User: How can a nanobody grip a surface that mixes greasy side chains with charged ones? The target is a tetratricopeptide repeat protein from Flavobacteriaceae.

Target: MEPHFDGLEFELSFAYNHLGQYEKAILILKRAIENNPKYFYFYRELGFSYKNLNRIEKAEKTYRKGIKMSNNNFEKSEMAINMAQSYFELRNKEKFDEWAKLTKKYAKKGSRYAQFIDLFEQKWNEK

Starting nanobody: QVQLQESGGGLVQPGGSLRLSCAASGSISSFSQLGWYRQAPGKQRELVAAILRDGTAAYADSVKGRFTISRDNAKNTVYLQMNSLKPEDTAVYYCTARRSFEKPPYWGQGTQVTVSS

Predicted complex (target, then binder):
């Protein structure tokens, strides 16, 4: 695995994010981005950390950078669905529609992320 | 492909100790992260401890100071030492092993831990 040295920082931040210790993950990821600003996995995890702390504006900026850096449509859709979910929770229809459209742009038709968007759209009038 | 088998679970009184073991069918030295998740009835699975290739460990706040994750690469085994057990620790405990960030980890079958007075 070629990312061995940067991989250890990512592995620790990944563990902290899954432990719900988002502030610890953010500290590591910000430093990791300073040292390797084009490694898209750091932006994915940092956006996830900000989202879970309800720092939605920072999450959005971070995910936009991660999407710009990624060469993989699945990865782009994974980041975009997080923002669509966030704006669904906030009942911000304009932003939800924007990120839902972006999610579907990158997601395969019929995929899990496309299905999640359809579910969110269905539930919009129920919430 | 690696298979993981947990053992060491059981019934224990509050304040007691248990040691969980997770035997892997192949080498664990190359895995980037080994971990223990738990799932209580009606709750989502949660990571409680992780250990990296270099031996660095991280713990959930709810178990820090009471649980210790360790690895024995020679025996291809991961351990979870659980001390000062509380009823809240009652769950099925799953061992995990992760090779890369792009792929899901391997999961064990789980072992039941029940802490009851």
């Amino acid at each position: 695995m070629e990312p061995h040295f940067d991989g250890l920082e990512f592995e620790l931040s990944f563990a902290y994010n899954h432990l719900g210790q988002y502030e610890k993950a953010i500290l590591i990821l910000k430093r990791a981005i300073e040292n390797n600003p084009k490694y898209f996995y750091f932006y994915r995890e940092l956006g996830f950390s900000y989202k879970n702390l309800n720092r939605i504006e920072k999450a959005e900026k971070t995910y936009r950078k991660g999407i710009k850096m990624s060469n993989n449509n699945f990865e782009k859709s994974e980041m975009a669905i997080n923002m669509a979910q966030s704006y669904f929770e906030l009942r911000n229809k304009e932003k939800f529609d924007e990120w839902a459209k972006l999610t579907k742009k990158y997601a395969k038709k019929g995929s899990r992320y496309a299905q999640f968007i359809d579910l969110f759209e269905q539930k919009w009038n129920e919430k | 492909q690696v298979q993981l088998q947990e053992s060491g679970g059981g019934l224990v009184q509050p304040g007691g100790s248990l040691r969980l073991s997770c035997a892997a069918s192949g080498s664990i030295s190359s895995f980037s992260q080994l971990g223990w998740y738990r799932q209580a009835p009606g709750k989502q699975r949660e990571l409680v401890a992780a250990i990296l290739r270099d031996g660095t460990a991280a713990y959930a706040d709810s178990v820090k100071g009471r649980f210790t994750i360790s690895r024995d690469n020679a025996k291809n085994t991961v351990y979870l030492q659980m001390n000062s057990l509380k009823p809240e620790d009652t769950a099925v405990y799953y061992c995990t092993a992760r090779r890369s960030f792009e792929k899901p980890p391997y999961w064990g079958q789980g072992t039941q831990v029940t802490v009851s007075s």

Model: It has to cover the hydrophobic groups without stranding polar ones. The target's helices present F10, L12, F14, Y16, L19 and Y41 along with acidic E11, while its loops add F5, G7, L8 and Y39. All structures and outcomes here are computational predictions, and none comes from an assay. Numbering is sequential along each chain.

User: What does R98L+F101W do in the nanobody's CDR3?

Model: It is predicted to weaken binding. Originally R98 rests on target F14, and F101 on target F10 and E11. The candidate has no reliable pose, so its contacts cannot explain the loss.

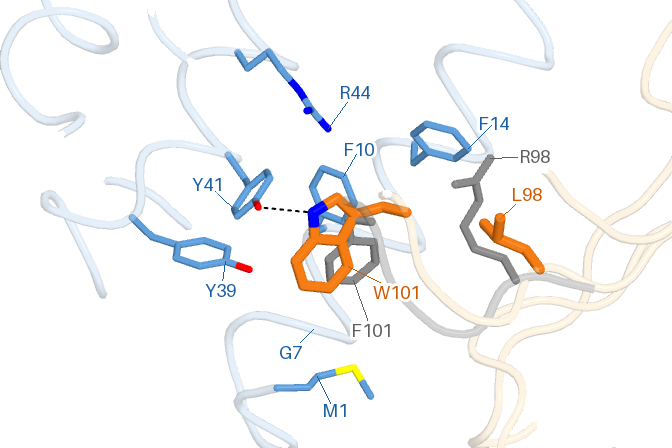
R98L+F101W near target F10 and F14, with old side chains gray, new ones orange and target residues blue. Only one of the repeated predictions is pictured each time, with dashes for its possible hydrogen bonds; only those that persist from model to model count as bonds in the text.

User: And Q33V in CDR1?

Model: That is predicted to be deleterious. Valine cannot make glutamine's hydrogen bond to the backbone of target E11, which may matter, though the new pose is uncertain.

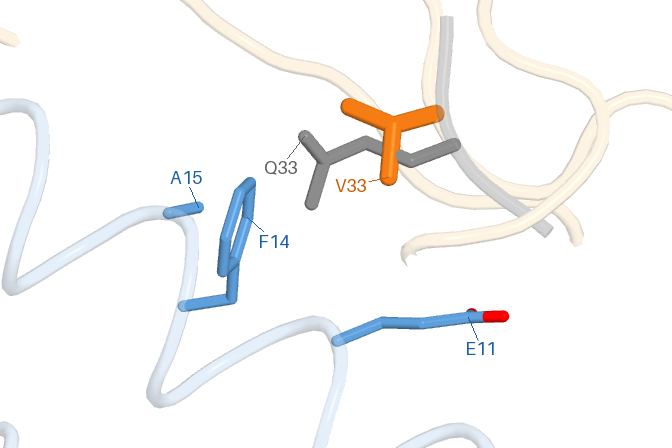
Q33V beside target E11, F14 and A15.

User: What about S32H+F101E?

Model: The pair is a predicted loss. Both original residues touch target E11, and a glutamate there might be repelled, but without a dependable pose that remains a guess.

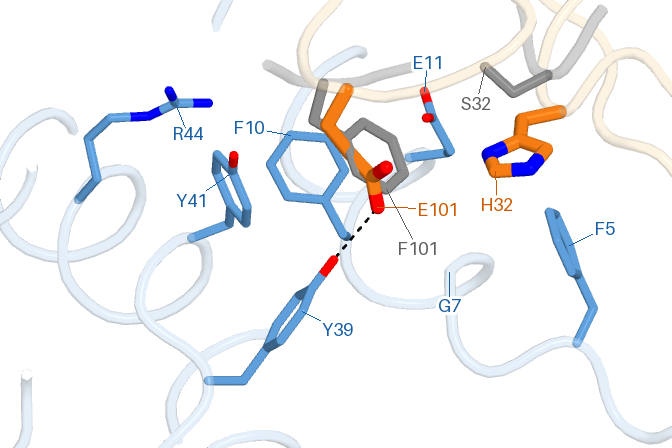
S32H+F101E near target F10 and E11.

User: How does A58L+E102R fare?

Model: It is predicted to be neutral, so the starting design stays the current lead. In CDR2, L58 extends alanine's contact with target Y16 to L12 and L19. R102 still touches target Y41 but loses glutamate's hydrogen bond to it, and Q33 loses its bond too. These effects may cancel.

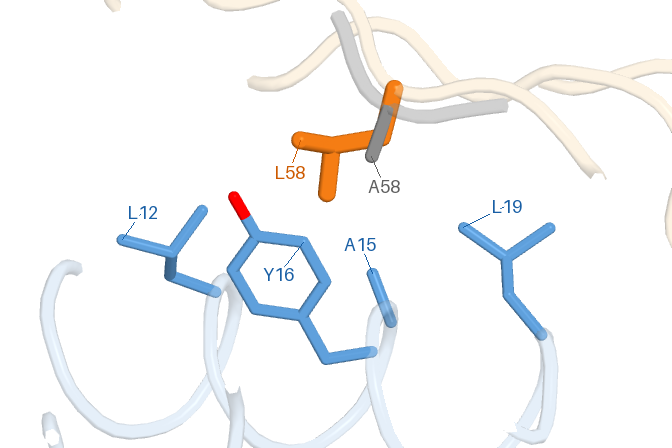
A58L among target L12, Y16 and L19.

User: What happens with Q33Y+L52H?

Model: Binding is predicted to weaken. The pair replaces Q33, which bonds to target E11, and CDR2's L52, which lies against target E11 and L12. No trustworthy pose shows which replacement matters.

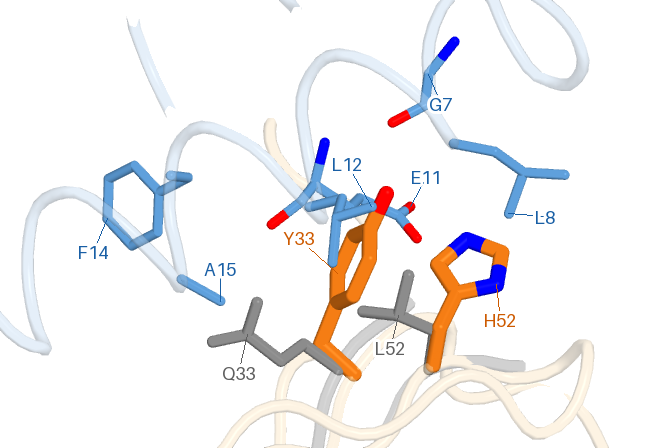
Q33Y+L52H overlaid on the earlier design's pose, near target E11 and L12.

User: And R98K+K103L?

Model: This is predicted to strengthen binding and becomes the current lead. K98 keeps arginine's contact with target F14, while CDR3 position 103 has no lasting contact before or after. Q33 gains another hydrogen bond to target E11, hinting at an indirect effect that cannot be assigned to either replacement.

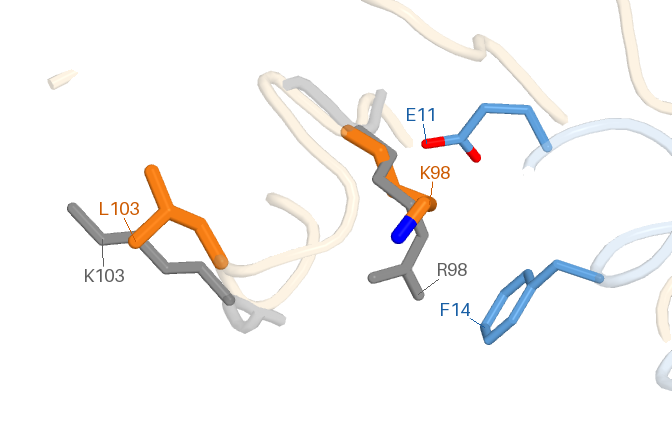
R98K+K103L with target E11 and F14.

User: What does Q33L+A58V do?

Model: It is a predicted gain, and both replacements carry forward. L33 trades hydrogen bonds to target E11 for packing against it. V58 settles onto target Y16 and L19, which alanine only grazes in the preceding lead. Better hydrophobic coverage plausibly outweighs the lost bonds.

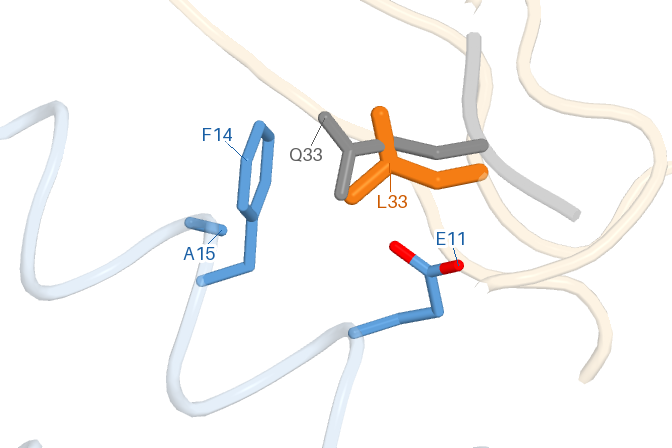
Q33L beside target E11, F14 and A15.

User: How about L33F+A50G?

Model: That is predicted to weaken binding greatly. Despite its size, F33 only brushes target E11 and A15. Glycine at CDR2 position 50 loses alanine's faint contact with target A15, and S32 loses a hydrogen bond to target E11. The fit seems to loosen.

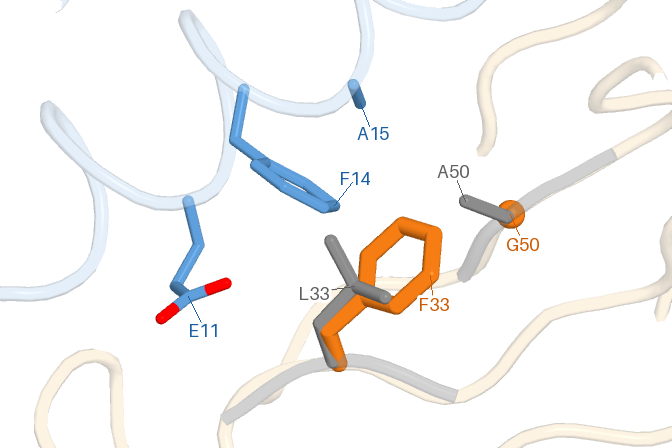
L33F+A50G near target E11 and A15.

User: And D54M+T56F in CDR2?

Model: The pair is a large predicted loss. M54 touches target L8 as aspartate does, and F56 packs against target L12, which threonine hardly reaches. The added hydrophobic contact looks favorable, so the contacts leave this unexplained.

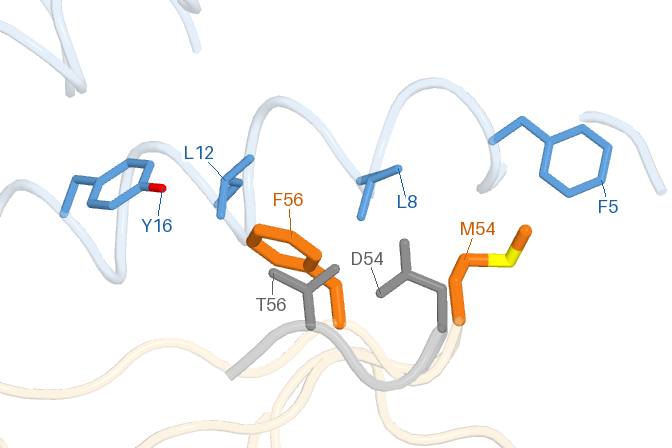
D54M+T56F near target L8 and L12.

User: What about K98H+E102Y?

Model: It is predicted to be strongly deleterious. In the current lead, K98 meets target F14 and E102 meets target Y41. With rings at both positions the pose is unresolved, and so is the cause.

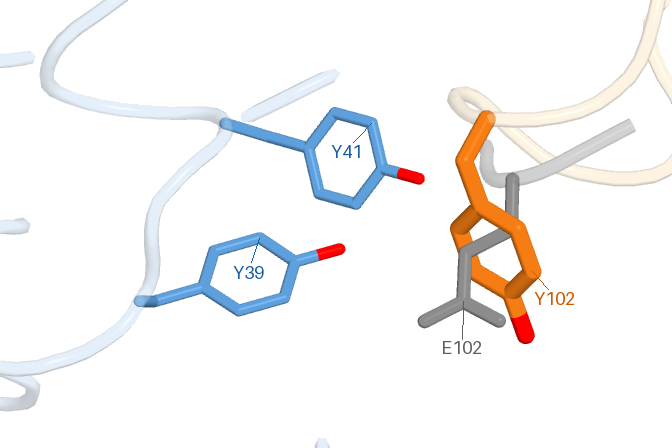
E102Y overlaid on the earlier design's pose, near target Y39 and Y41.

User: How does D54G+F101Y compare?

Model: Binding is predicted to weaken. G54 gives up contact with target L8. Y101 keeps target F10 and reaches Y41, but loses phenylalanine's contacts with F5 and Y39 and its backbone hydrogen bond to E11. S32 also loses its bond to target E11, so several losses may contribute.

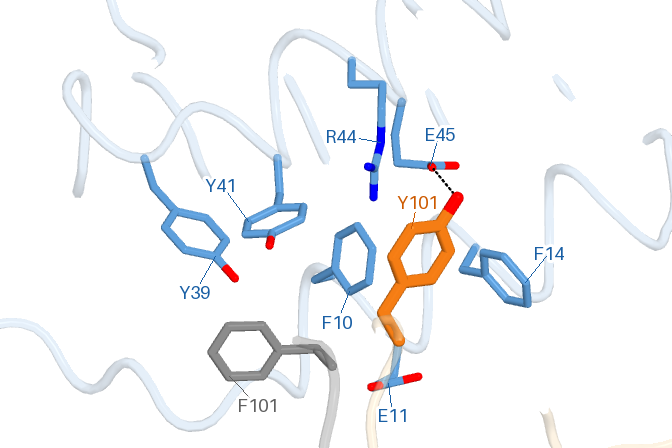
F101Y near target F10, Y39 and Y41.

User: What does S32K do?

Model: It is predicted to be beneficial and joins the current lead. Serine hydrogen-bonds to target E11, whereas lysine lies along target E11 and L8 and bonds to the backbone of G7. Its long carbon chain and polar tip apparently suit this loop, even though K98 loses contact with target F14.

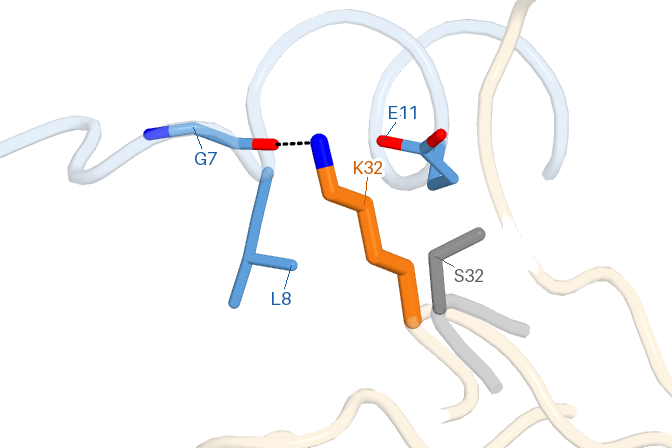
S32K beside target G7, L8 and E11.

User: And R53L+E102I?

Model: That is a predicted loss. I102 rests on target Y41, which glutamate now only skims, and L33 and K98 gain contact with target F14. However, CDR2's L53 largely loses arginine's contact with target L8, and K32 loses its bond to target G7. The hold on that loop may matter more.

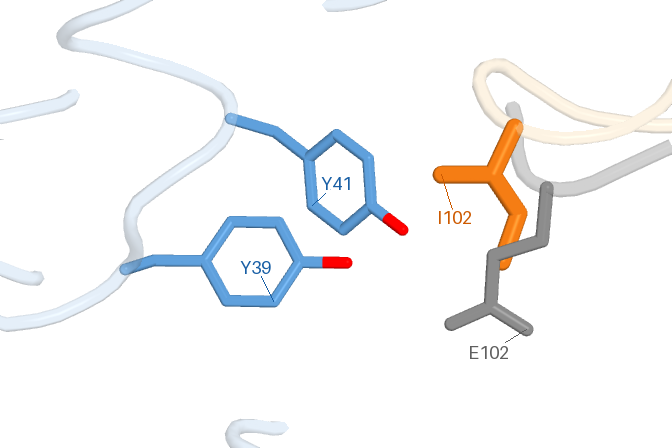
E102I near target Y39 and Y41.

User: What about E102S alone?

Model: It is predicted to weaken binding. Serine makes fuller contact with target Y41 than glutamate does, so the contacts do not account for this.

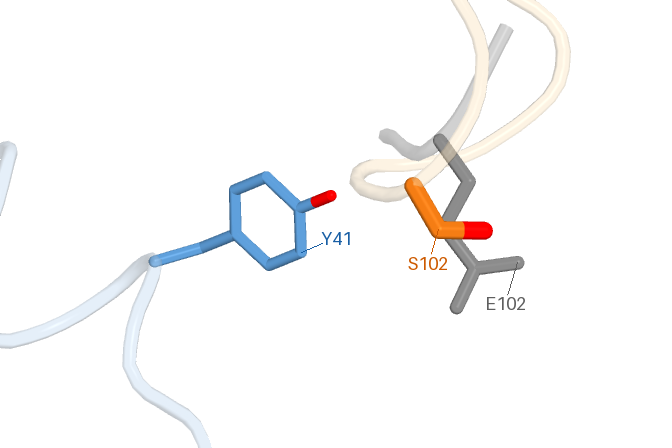
E102S beside target Y41.

User: How does K32A+E102Q fare?

Model: It is a large predicted loss. A32 keeps target E11 but reaches neither G7 nor L8, and Q102 has no stable contact with target Y41. K98 regains target F14, which seems not to compensate for releasing the loop.

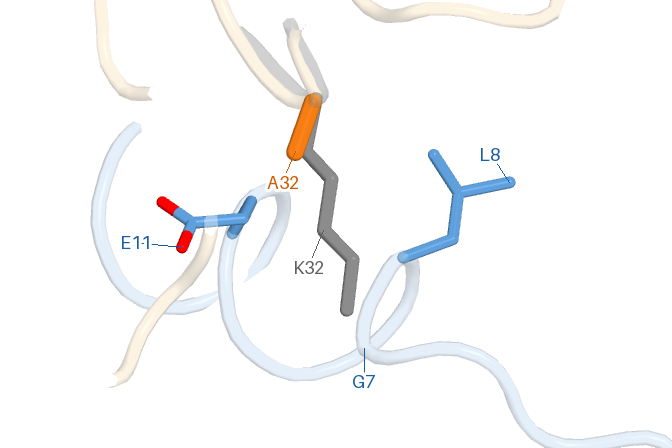
K32A near target G7, L8 and E11.

User: And F101G+E102S?

Model: This is predicted to strengthen binding and becomes the current lead. G101 gives up the ring's contacts with target F10 and Y41 but keeps the backbone bond to E11, and S102 takes up Y41. L33 gains target F14 and A15, and K98 regains F14, though L52 leaves target L8. Since E102S alone is a predicted loss, glycine makes the difference in this background, perhaps by letting the nanobody settle against the helix.

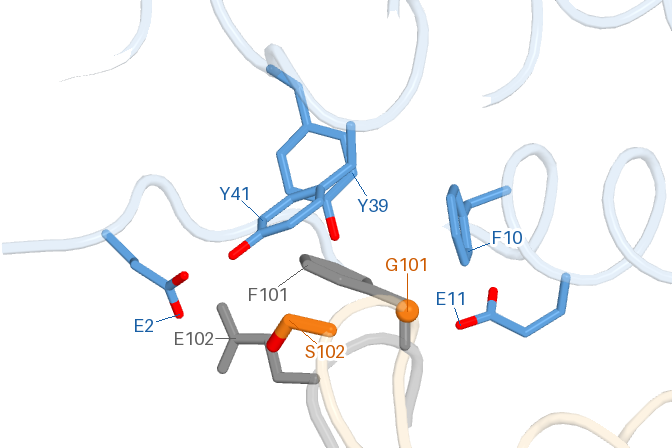
F101G+E102S near target F10, E11 and Y41.

User: What does A50V+D54Y do?

Model: It is predicted to weaken binding sharply. A50 lightly touches target A15, and D54 rests on target L8. Larger side chains might crowd these spots, but no credible pose emerges to confirm it.

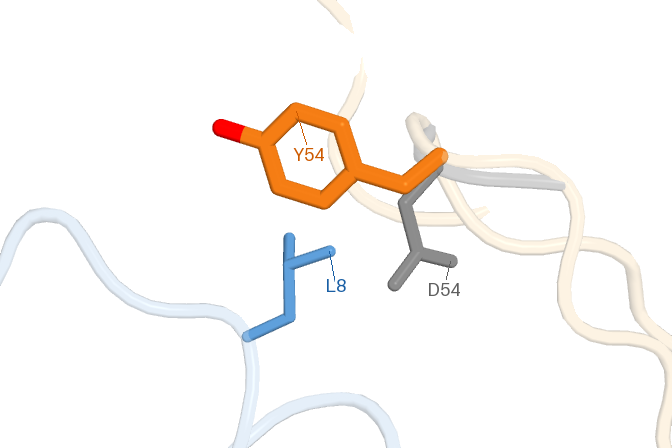
D54Y overlaid on the earlier design's pose, beside target L8.

User: What about K32L+G101R?

Model: That is predicted to be strongly deleterious. R101 reaches target F5, F10 and Y39, hydrogen-bonding to the F5 backbone and to Y39, but drops glycine's bond to E11. L32 keeps only target E11, losing L8 and lysine's bonds to the F5 and G7 backbone. L52 regains target L8, while L33 leaves target F14 and A15, and S102 leaves Y41. The new contacts apparently cannot replace those lost.

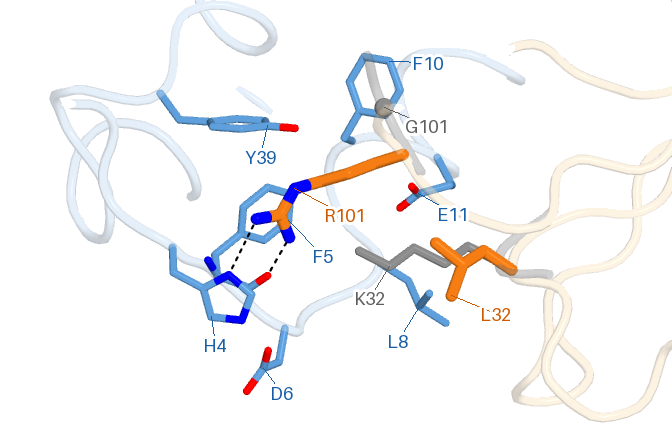
K32L+G101R near target F5, L8, E11 and Y39.

User: Which design is best overall?

Model: The one carrying S32K+Q33L+A58V+R98K+F101G+E102S+K103L. It is predicted to bind far better than the start, with moderate confidence in its interface.

Final nanobody: QVQLQESGGGLVQPGGSLRLSCAASGSISSFKLLGWYRQAPGKQRELVAAILRDGTAVYADSVKGRFTISRDNAKNTVYLQMNSLKPEDTAVYYCTAKRSGSLPPYWGQGTQVTVSS

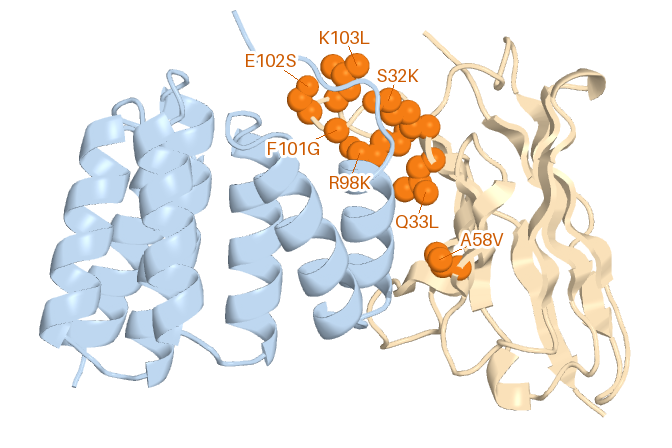
The final complex, with the target pale blue, the nanobody pale orange and side chains that differ from the start as orange spheres.

User: So what does this target want from a binder?

Model: The predictions favor a long side chain with a hydrogen-bonding tip at nanobody position 32, where lysine reaches the backbone of target F5 and G7. They favor moderate aliphatic residues along the helix: L33 on target E11, F14 and A15, L52 on E11 and L12, and V58 on Y16 and L19. In CDR3, they favor K98 on target F14, and G101 bonding to target E11 through its backbone, paired with S102 on target Y41.

R53 and D54 stay against target L8. Framework Y37 and L47 meet target H18, and the Y59 backbone bonds to target Q21, though these three are never varied.

The predictions disfavor removing the polar tip at 32, valine or aromatic rings at 33, and bulky hydrophobic residues at 54. Most of that evidence comes from paired replacements, so individual effects remain uncertain. Extra contact is worth little in these models when it comes with a looser hold on the target's loop and helix.